Designing a nanobody against a Sphingomonas palmae hemerythrin domain

The target is the hemerythrin HHE cation binding domain-containing protein of Sphingomonas palmae: MHDDHDRVHSLVAALRDQLGSDGPACAVTFARLRWSLTSDLLRHMALERLLLSRLQNTRDLRERCDQDERTFREHVARWPACAMQTRWHEYRSEFTAVLRLIEARLQFEQARRLTAAAPVGEVQRRSA

The starting nanobody, numbered sequentially along its chain, is: EVQLVESGGGLVQAGGSLRLSCVASGIDVEEEFMAWYRQPPGNERDWVATIVDGSTSYADSVKGRFTVSRDNAKNTLYLQMNSLEPEDTATYYCWDHRYDIWGQGTLVTVSS

Modelled complex:
Amino acid sequence: MHDDHDRVHSLVAALRDQLGSDGPACAVTFARLRWSLTSDLLRHMALERLLLSRLQNTRDLRERCDQDERTFREHVARWPACAMQTRWHEYRSEFTAVLRLIEARLQFEQARRLTAAAPVGEVQRRSA
Amino acid sequence: EVQLVESGGGLVQAGGSLRLSCVASGIDVEEEFMAWYRQPPGNERDWVATIVDGSTSYADSVKGRFTVSRDNAKNTLYLQMNSLEPEDTATYYCWDHRYDIWGQGTLVTVSS
Repeated sequence: MHDDHDRVHSLVAALRDQLGSDGPACAVTFARLRWSLTSDLLRHMALERLLLSRLQNTRDLRERCDQDERTFREHVARWPACAMQTRWHEYRSEFTAVLRLIEARLQFEQARRLTAAAPVGEVQRRSA
Repeated sequence: EVQLVESGGGLVQAGGSLRLSCVASGIDVEEEFMAWYRQPPGNERDWVATIVDGSTSYADSVKGRFTVSRDNAKNTLYLQMNSLEPEDTATYYCWDHRYDIWGQGTLVTVSS
């Protein structure tokens, strides 16, 4: 049951470690991790949207997926390197909130999968 | 070396059309998160449109009038601009997220 969640969680953790008070700990590493997050997250969200499209009564879930993707895309477009270098503290505050949104989305998806994958009586066997 | 080169700007009358090109080297436009920005005279650079993995999005001010697209064989990003207004006058830049690189810009002037 490995999916994009573990990769994205690891990228979020690594990016948090790069967010220094006055800039990234290493600019080259930060740029690489930012691209990895963009690439992996957008692919993950496309797969999630596809899964939801195959299910009944998922309009609200698809709308949430679209909103989260839009928030992330708008964040990326707002912060080319020249902007983040000029306004690092504003960037760091916004990116921290974006990383929390990503983690919350992954937790929501995980909880939904566990509920959907665990019919009556199955929940106890999942942790064994 | 990653390079982006914009072209296609010029003078056009209100209501007219232009197509801007951004020729890339050192990357494959097919695999990138790319965007168009514009900088009106005396103003900050504003986001116009984004394309990644075939998905596009647009600023409200250009939605329905502008279309971003790619020609992967020519490794070129396009911005088709229709129904141009004087408020669209700006230097237009293409940008790549992965390498955080800009082109030199191409000037679009829309006369009334």

All structures and outcomes here are computed predictions, plausible but untested by experiment.

What happens if the binder takes Val52Tyr and Arg98Gln together? Val52, in CDR2, rests against target Leu42, and Arg98, in CDR3, against target Trp35. The result is a large predicted gain, and this variant becomes the parent for further replacements. Tyr52 spreads across Trp35, Ser39 and Leu42 and makes a backbone hydrogen bond with target Arg73, while Gln98 adds a hydrogen bond to its packing on Trp35. Broader coverage and less positive charge near an arginine-rich surface may both help, but their shares cannot be separated.

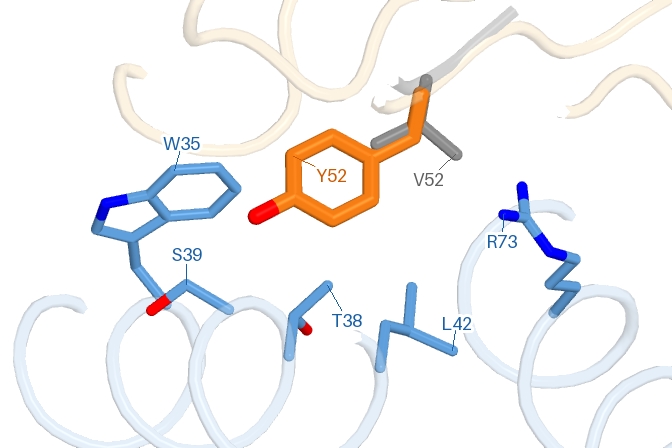
Val52Tyr near target Trp35, Ser39, Leu42 and Arg73, with the old side chain gray, the new one orange and the target's residues blue. Throughout, dashed lines are the polar contacts of just the one model drawn; the text follows the consensus of the predictions, so the two can differ.

How does His97Phe fare in CDR3? The histidine lies against target Arg34, Trp35, Thr38 and Val76, and hydrogen bonds to Thr38. The modelled interaction gets weaker, so His97 stays. Phenylalanine touches the same residues but cannot make the hydrogen bond, and binder Phe33 loses its contact with Trp35. The site seems to want a polar ring.

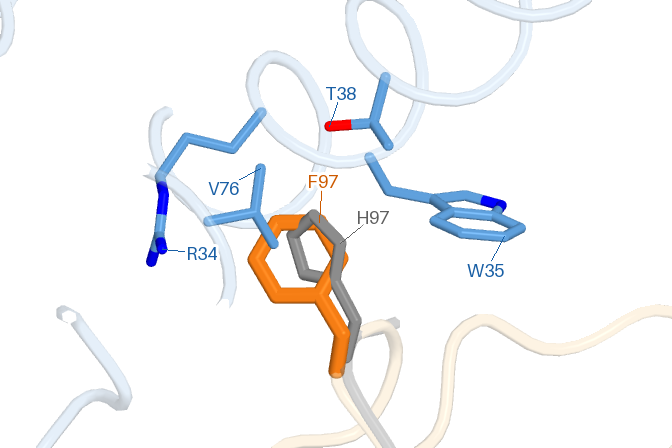
His97Phe among target Arg34, Trp35, Thr38 and Val76.

What about Ser57Trp with Asp100Val? Ser57, in CDR2, only grazes target Arg73, whereas Asp100, in CDR3, packs against target Ala81 and hydrogen bonds to its backbone. By the score, this variant is inferior to the parent and is set aside. The nanobody docks differently, with Trp57 on target Thr71, Glu74 and Glu94, and Val100 on target Asp60 and Arg64. Added bulk or the lost hydrogen bond could have disfavored the earlier arrangement.

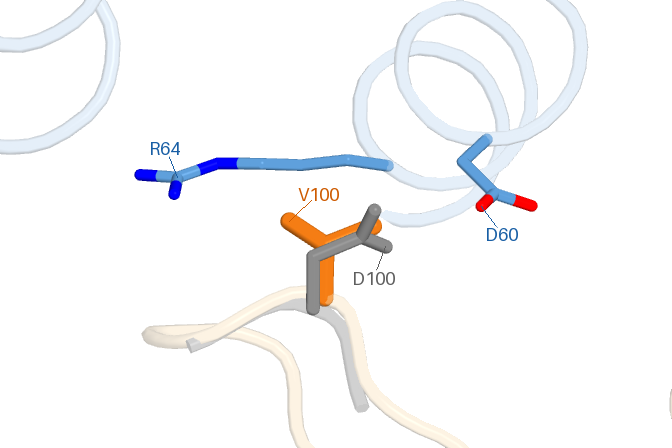
Asp100Val near target Asp60 and Arg64, with the old binder laid onto the new pose.

Suppose the replacements are Tyr52Asn and Trp95Ile? Tyr52 covers target Trp35, Ser39 and Leu42, and Trp95, in CDR3, lies on target Val76 and Pro80. This brings a large predicted loss, and the parent stands. The model can no longer place the nanobody reliably. Removing two aromatic rings probably strips away too much packing, though neither replacement can be blamed individually.

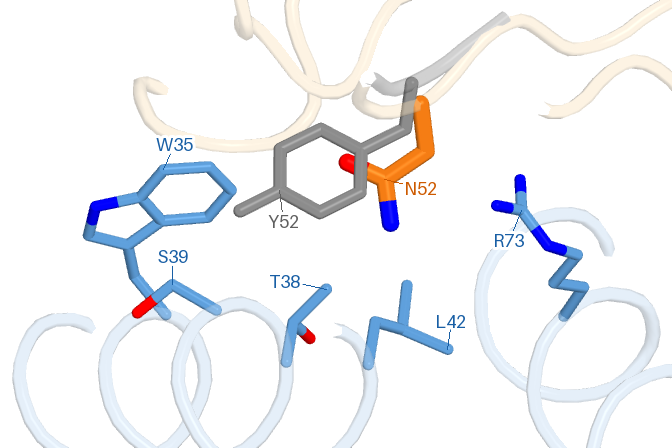
Tyr52Asn laid onto the earlier design's pose, near target Trp35, Ser39, Leu42 and Arg73.

What do Val29Ile and Ser57Thr do, each adding just one carbon? Val29, in CDR1, has no lasting contact with the target, and Ser57 brushes target Arg73. The modelled interaction gets stronger, and both replacements are carried forward. Ile29 still makes no lasting contact, but Thr57 now packs on Arg73. In the binder's framework, Tyr37 gains packing on target Ala77 and Trp47 on target Glu74. The nanobody may be settling more closely against that helix, through either replacement or both.

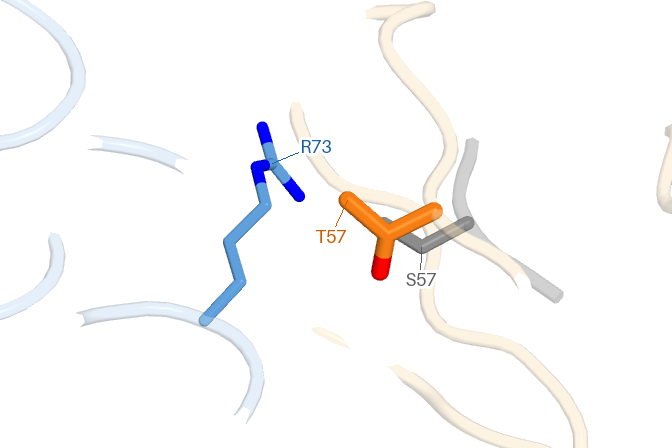
Ser57Thr beside target Arg73.

What difference does one hydroxyl make, in Tyr52Phe? In the current parent, Tyr52 packs only against target Leu42. The variant is superior by the score and becomes the new parent. Phe52 reaches target Trp35, Ser39, Leu42 and Arg43, and makes the backbone hydrogen bond with Arg73. A hydroxyl is costly to bury without a partner, so removing it plausibly lets the ring lie more snugly on the helix.

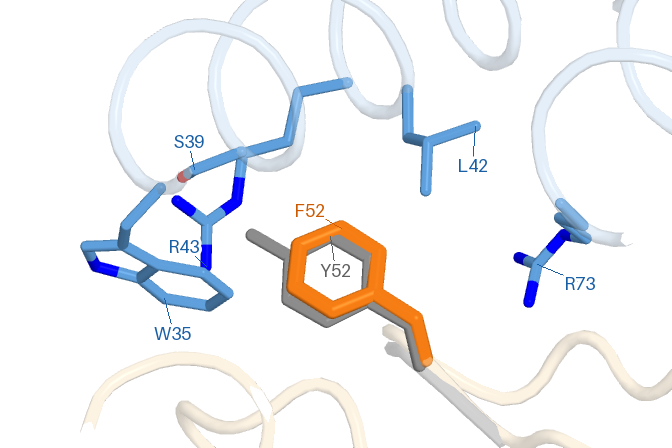
Tyr52Phe with target Trp35, Ser39, Leu42, Arg43 and Arg73.

What follows from Phe52Val together with His97Leu? Phe52 has the broad contacts just described, and His97 sits among target Arg34, Trp35, Thr38 and Val76, hydrogen bonded to Thr38. The modelled interaction gets much weaker, and neither replacement is kept. No dependable docking emerges. Valine offers less surface, and leucine has no group to bond with Thr38. Since the starting design docked with Val52, that residue alone seems an incomplete explanation.

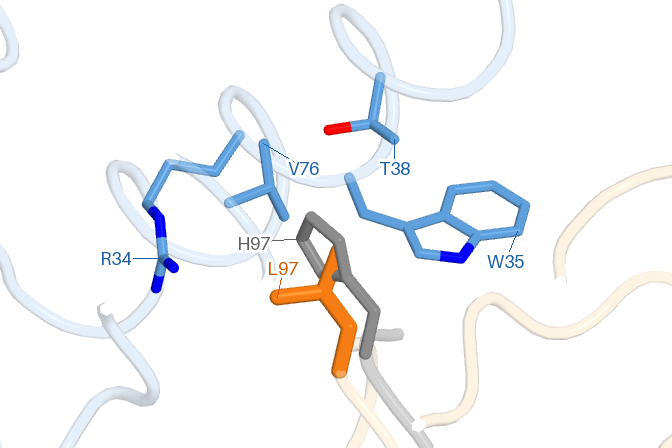
His97Leu with target Arg34, Trp35, Thr38 and Val76.

And if Phe52Tyr is paired with Ser55Asp? Phe52 spans target Trp35, Ser39, Leu42 and Arg43, while Ser55, in CDR2, has a backbone hydrogen bond with target Arg73. The pair gives a predicted loss, leaving the parent in place. Both positions keep their backbone bonds with Arg73, but Tyr52 gives up Trp35 and Arg43. Asp55 forms a salt bridge with target Arg49 while approaching the negative target Glu69, so attraction may be offset by repulsion. The earlier preference for phenylalanine could itself account for the result.

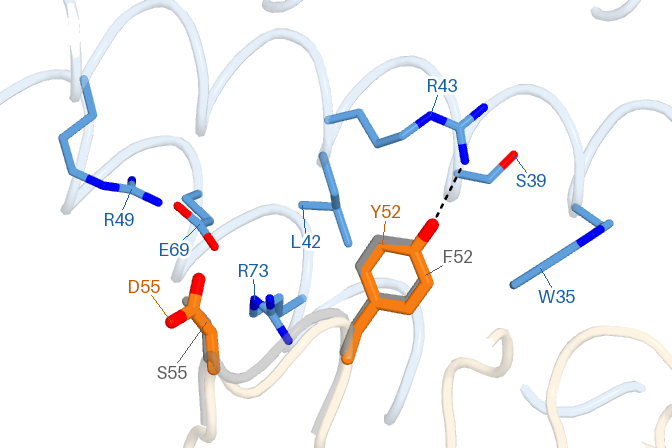
Phe52Tyr and Ser55Asp with target Trp35, Ser39, Leu42, Arg43, Arg49, Glu69 and Arg73.

What about the opposite charge, Ser55Arg, accompanied by Asp100Ser? Ser55 has its backbone bond with target Arg73, and Asp100 both packs on and hydrogen bonds to target Ala81. This variant is far inferior by the score and is dropped. Arg55 forms a salt bridge with target Glu69, but lies against the positive Arg49 and lacks the bond with Arg73. Ser100 only skims Ala81. Binder Phe52 also loses target Trp35, and binder Trp95 loses target Val76, which suggests loosening across the interface.

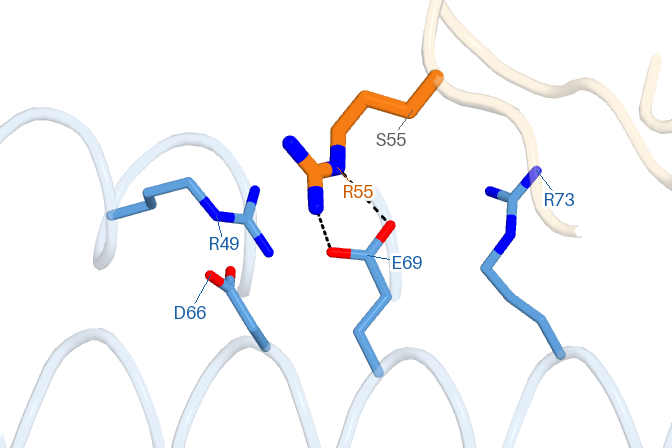
Ser55Arg among target Arg49, Asp66, Glu69 and Arg73.

How does a large ring fare in CDR1, with Glu31Trp? Glu31 makes only glancing contact with target Trp35 and Arg43. The score is essentially unchanged, so the parent keeps its glutamate. Trp31 merely brushes Trp35. This position appears too peripheral for the extra surface to be buried usefully.

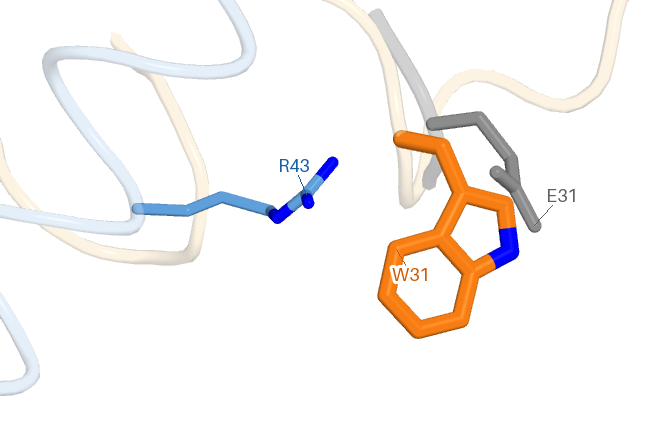
Glu31Trp near target Arg43.

What if CDR1 takes Glu31Gly and Phe33Pro? Glu31 is at the fringe of the interface, while Phe33 packs against target Trp35, Thr38, Leu42 and Val76. A large predicted loss follows, and both are discarded. The model finds no convincing placement for the binder. Losing the central ring is a likely cause, although glycine's flexibility and proline's constrained backbone could also reshape the loop.

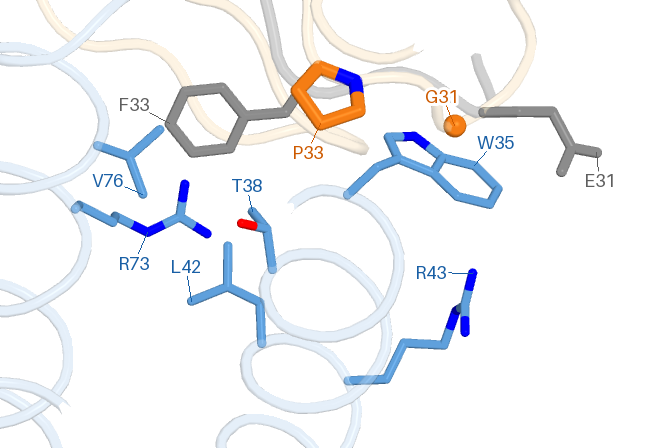
Phe33Pro and Glu31Gly with target Trp35, Thr38, Leu42, Arg43, Arg73 and Val76.

What does Phe33Leu do on its own? The phenylalanine bridges two target helices, touching Trp35, Thr38 and Leu42 on one and Val76 on the other. The modelled interaction becomes far weaker, so Phe33 remains. Even with a hydrophobic substitute, the docking becomes uncertain. Hydrophobicity is apparently not enough here, and the ring's size and flat shape probably matter.

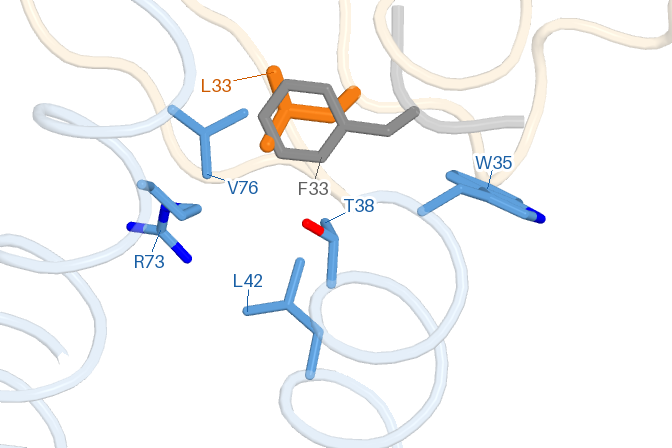
Phe33Leu with target Trp35, Thr38, Leu42, Arg73 and Val76.

What happens when Asp100Gly removes a side chain altogether? Asp100 rests on target Ala81, at the end of a helix, and hydrogen bonds to its backbone. The outcome is a predicted loss, and the aspartate is retained. Gly100 has no persistent contact with the target. Aspartate probably secures this edge of CDR3, which fits the losses in the variants carrying valine or serine here.

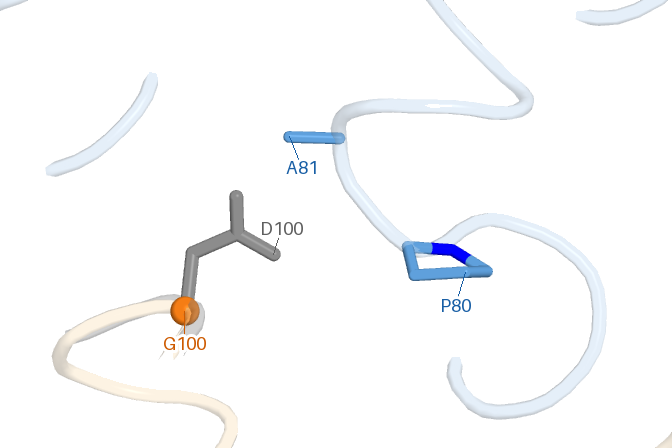
Asp100Gly beside target Pro80 and Ala81.

How does Ser55Arg behave without a second replacement? Ser55 again starts with its backbone bond to target Arg73. By the score the variant is about level with the parent, which is kept. Arg55 preserves that bond, packs on target Arg49 and Glu69, and forms salt bridges with target Asp66 and Glu69. Binder Tyr58 gains a backbone hydrogen bond, and binder Asp60 a salt bridge, both with target Arg70. Repulsion from Arg49 and Arg73 may cancel these additions. The earlier large loss therefore probably came from Asp100Ser, alone or in combination with Ser55Arg.

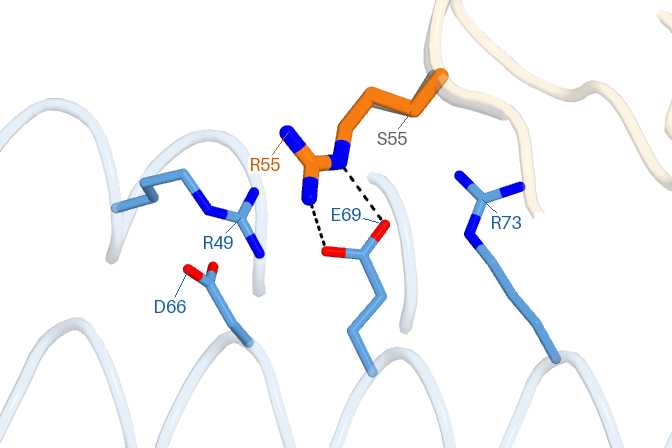
Ser55Arg with target Arg49, Asp66, Glu69 and Arg73.

What about Thr57Tyr in CDR2? In this parent, Thr57 touches target Arg73 only lightly. The variant proves far inferior by the score, and threonine stays. The binder has no well-defined position on the target. A light contact need not mean spare room: the ring may crowd the helix, in keeping with the altered docking of the Trp57 variant.

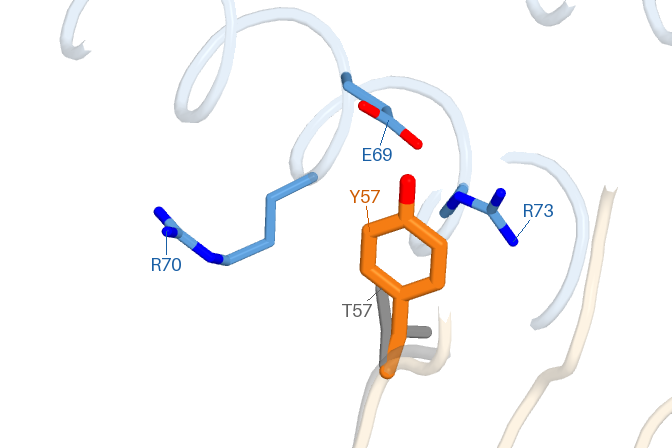
Thr57Tyr laid onto the earlier design's pose, near target Glu69, Arg70 and Arg73.

What comes of combining Glu32Tyr and Phe33Asn in CDR1? Glu32 just reaches target Trp35, and Phe33 lies on Trp35, Thr38, Leu42 and Val76. The predicted loss is large, and the parent is unchanged. The model cannot settle on a complex. Small, polar asparagine is probably a poor match for this largely nonpolar patch, and the neighboring tyrosine does not compensate. Its own effect remains unknown.

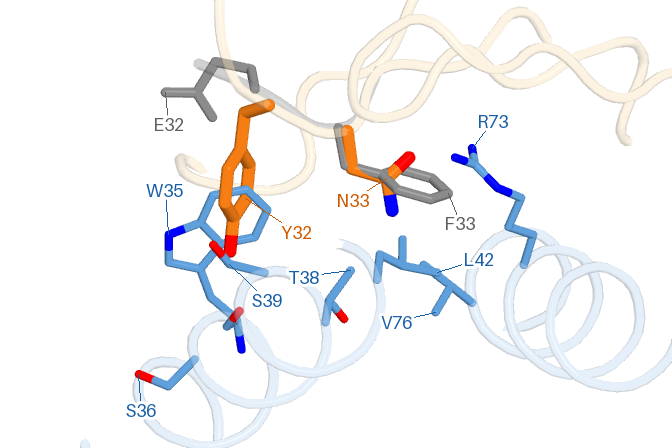
Phe33Asn and Glu32Tyr laid onto the earlier design's pose, near target Trp35, Thr38, Ser39, Leu42 and Val76.

How does the design respond to Thr50Trp? Thr50, at the start of CDR2, makes faint contact with target Arg73 and Ala77. The modelled interaction weakens sharply, so the replacement is not adopted. No reliable binding arrangement remains. Tryptophan may be too large to fit between the nanobody and this helix, though there are no new contacts from which to confirm that.

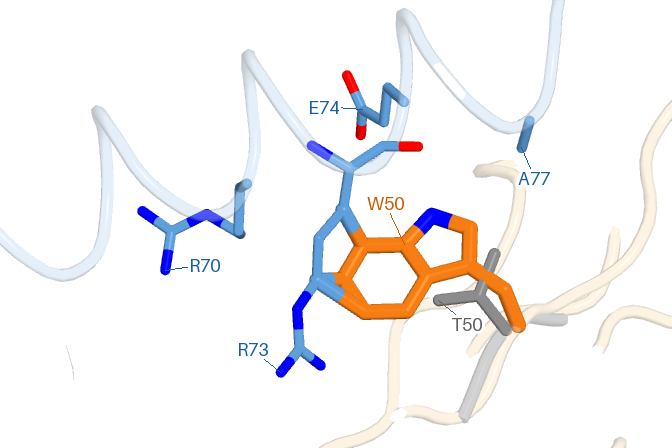
Thr50Trp with target Arg70, Arg73, Glu74 and Ala77.

And what of Tyr99His in CDR3? Tyr99 has no consistent contact with the target. The score hardly moves, and the parent keeps Tyr99. His99 likewise stays out of contact, so the exchange probably has little to act on, even though both neighbors in the loop touch the target.

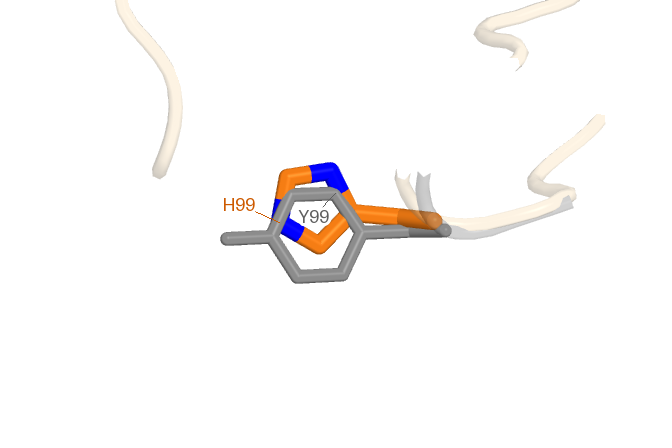
Tyr99His, with no target residue close enough to be drawn.

The best design overall is thus the parent established by Tyr52Phe. It carries Val29Ile, Val52Phe, Ser57Thr and Arg98Gln relative to the start, is far superior to it by the score, and has a confidently predicted interface.

Its sequence is: EVQLVESGGGLVQAGGSLRLSCVASGIDIEEEFMAWYRQPPGNERDWVATIFDGSTTYADSVKGRFTVSRDNAKNTLYLQMNSLEPEDTATYYCWDHQYDIWGQGTLVTVSS

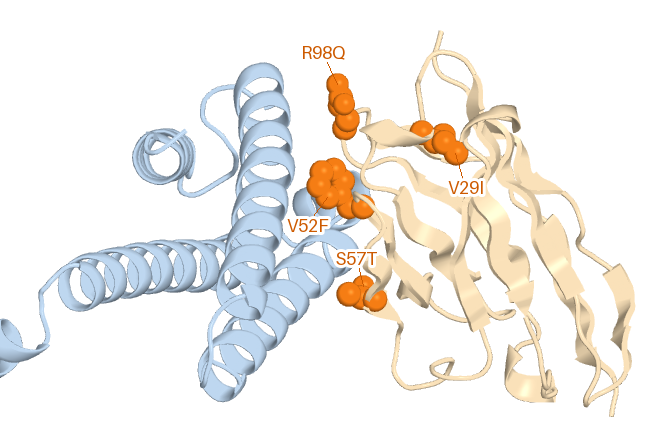
The whole final complex, with the target pale blue, the binder pale orange and the side chains that differ from the start as orange spheres.

What, then, does this target want from a binder? The predictions favor aromatic packing on its helices: binder Phe33 over Trp35, Thr38, Leu42 and Val76, and binder Phe52, in preference to tyrosine, along Trp35, Ser39, Leu42 and Arg43. Binder Trp95 and Trp102 cover target Pro80, while binder Tyr37 and Trp47 meet target Ala77, although none of these four was replaced on its own.

Around that core, the predictions favor well-placed polar groups: binder His97 bonding to target Thr38, Asp100 to the backbone of target Ala81 and, with less direct evidence, Gln98 to target Trp35. Small residues suit binder positions 50 and 57, and serine suffices at 55, where either charge meets both attraction and repulsion. The replacements tried at binder positions 31 and 99 offer no advantage. The predictions argue against giving up the ring at 33, removing the hydrogen bonds at 97 and 100, or putting bulky aromatics at 50 and 57.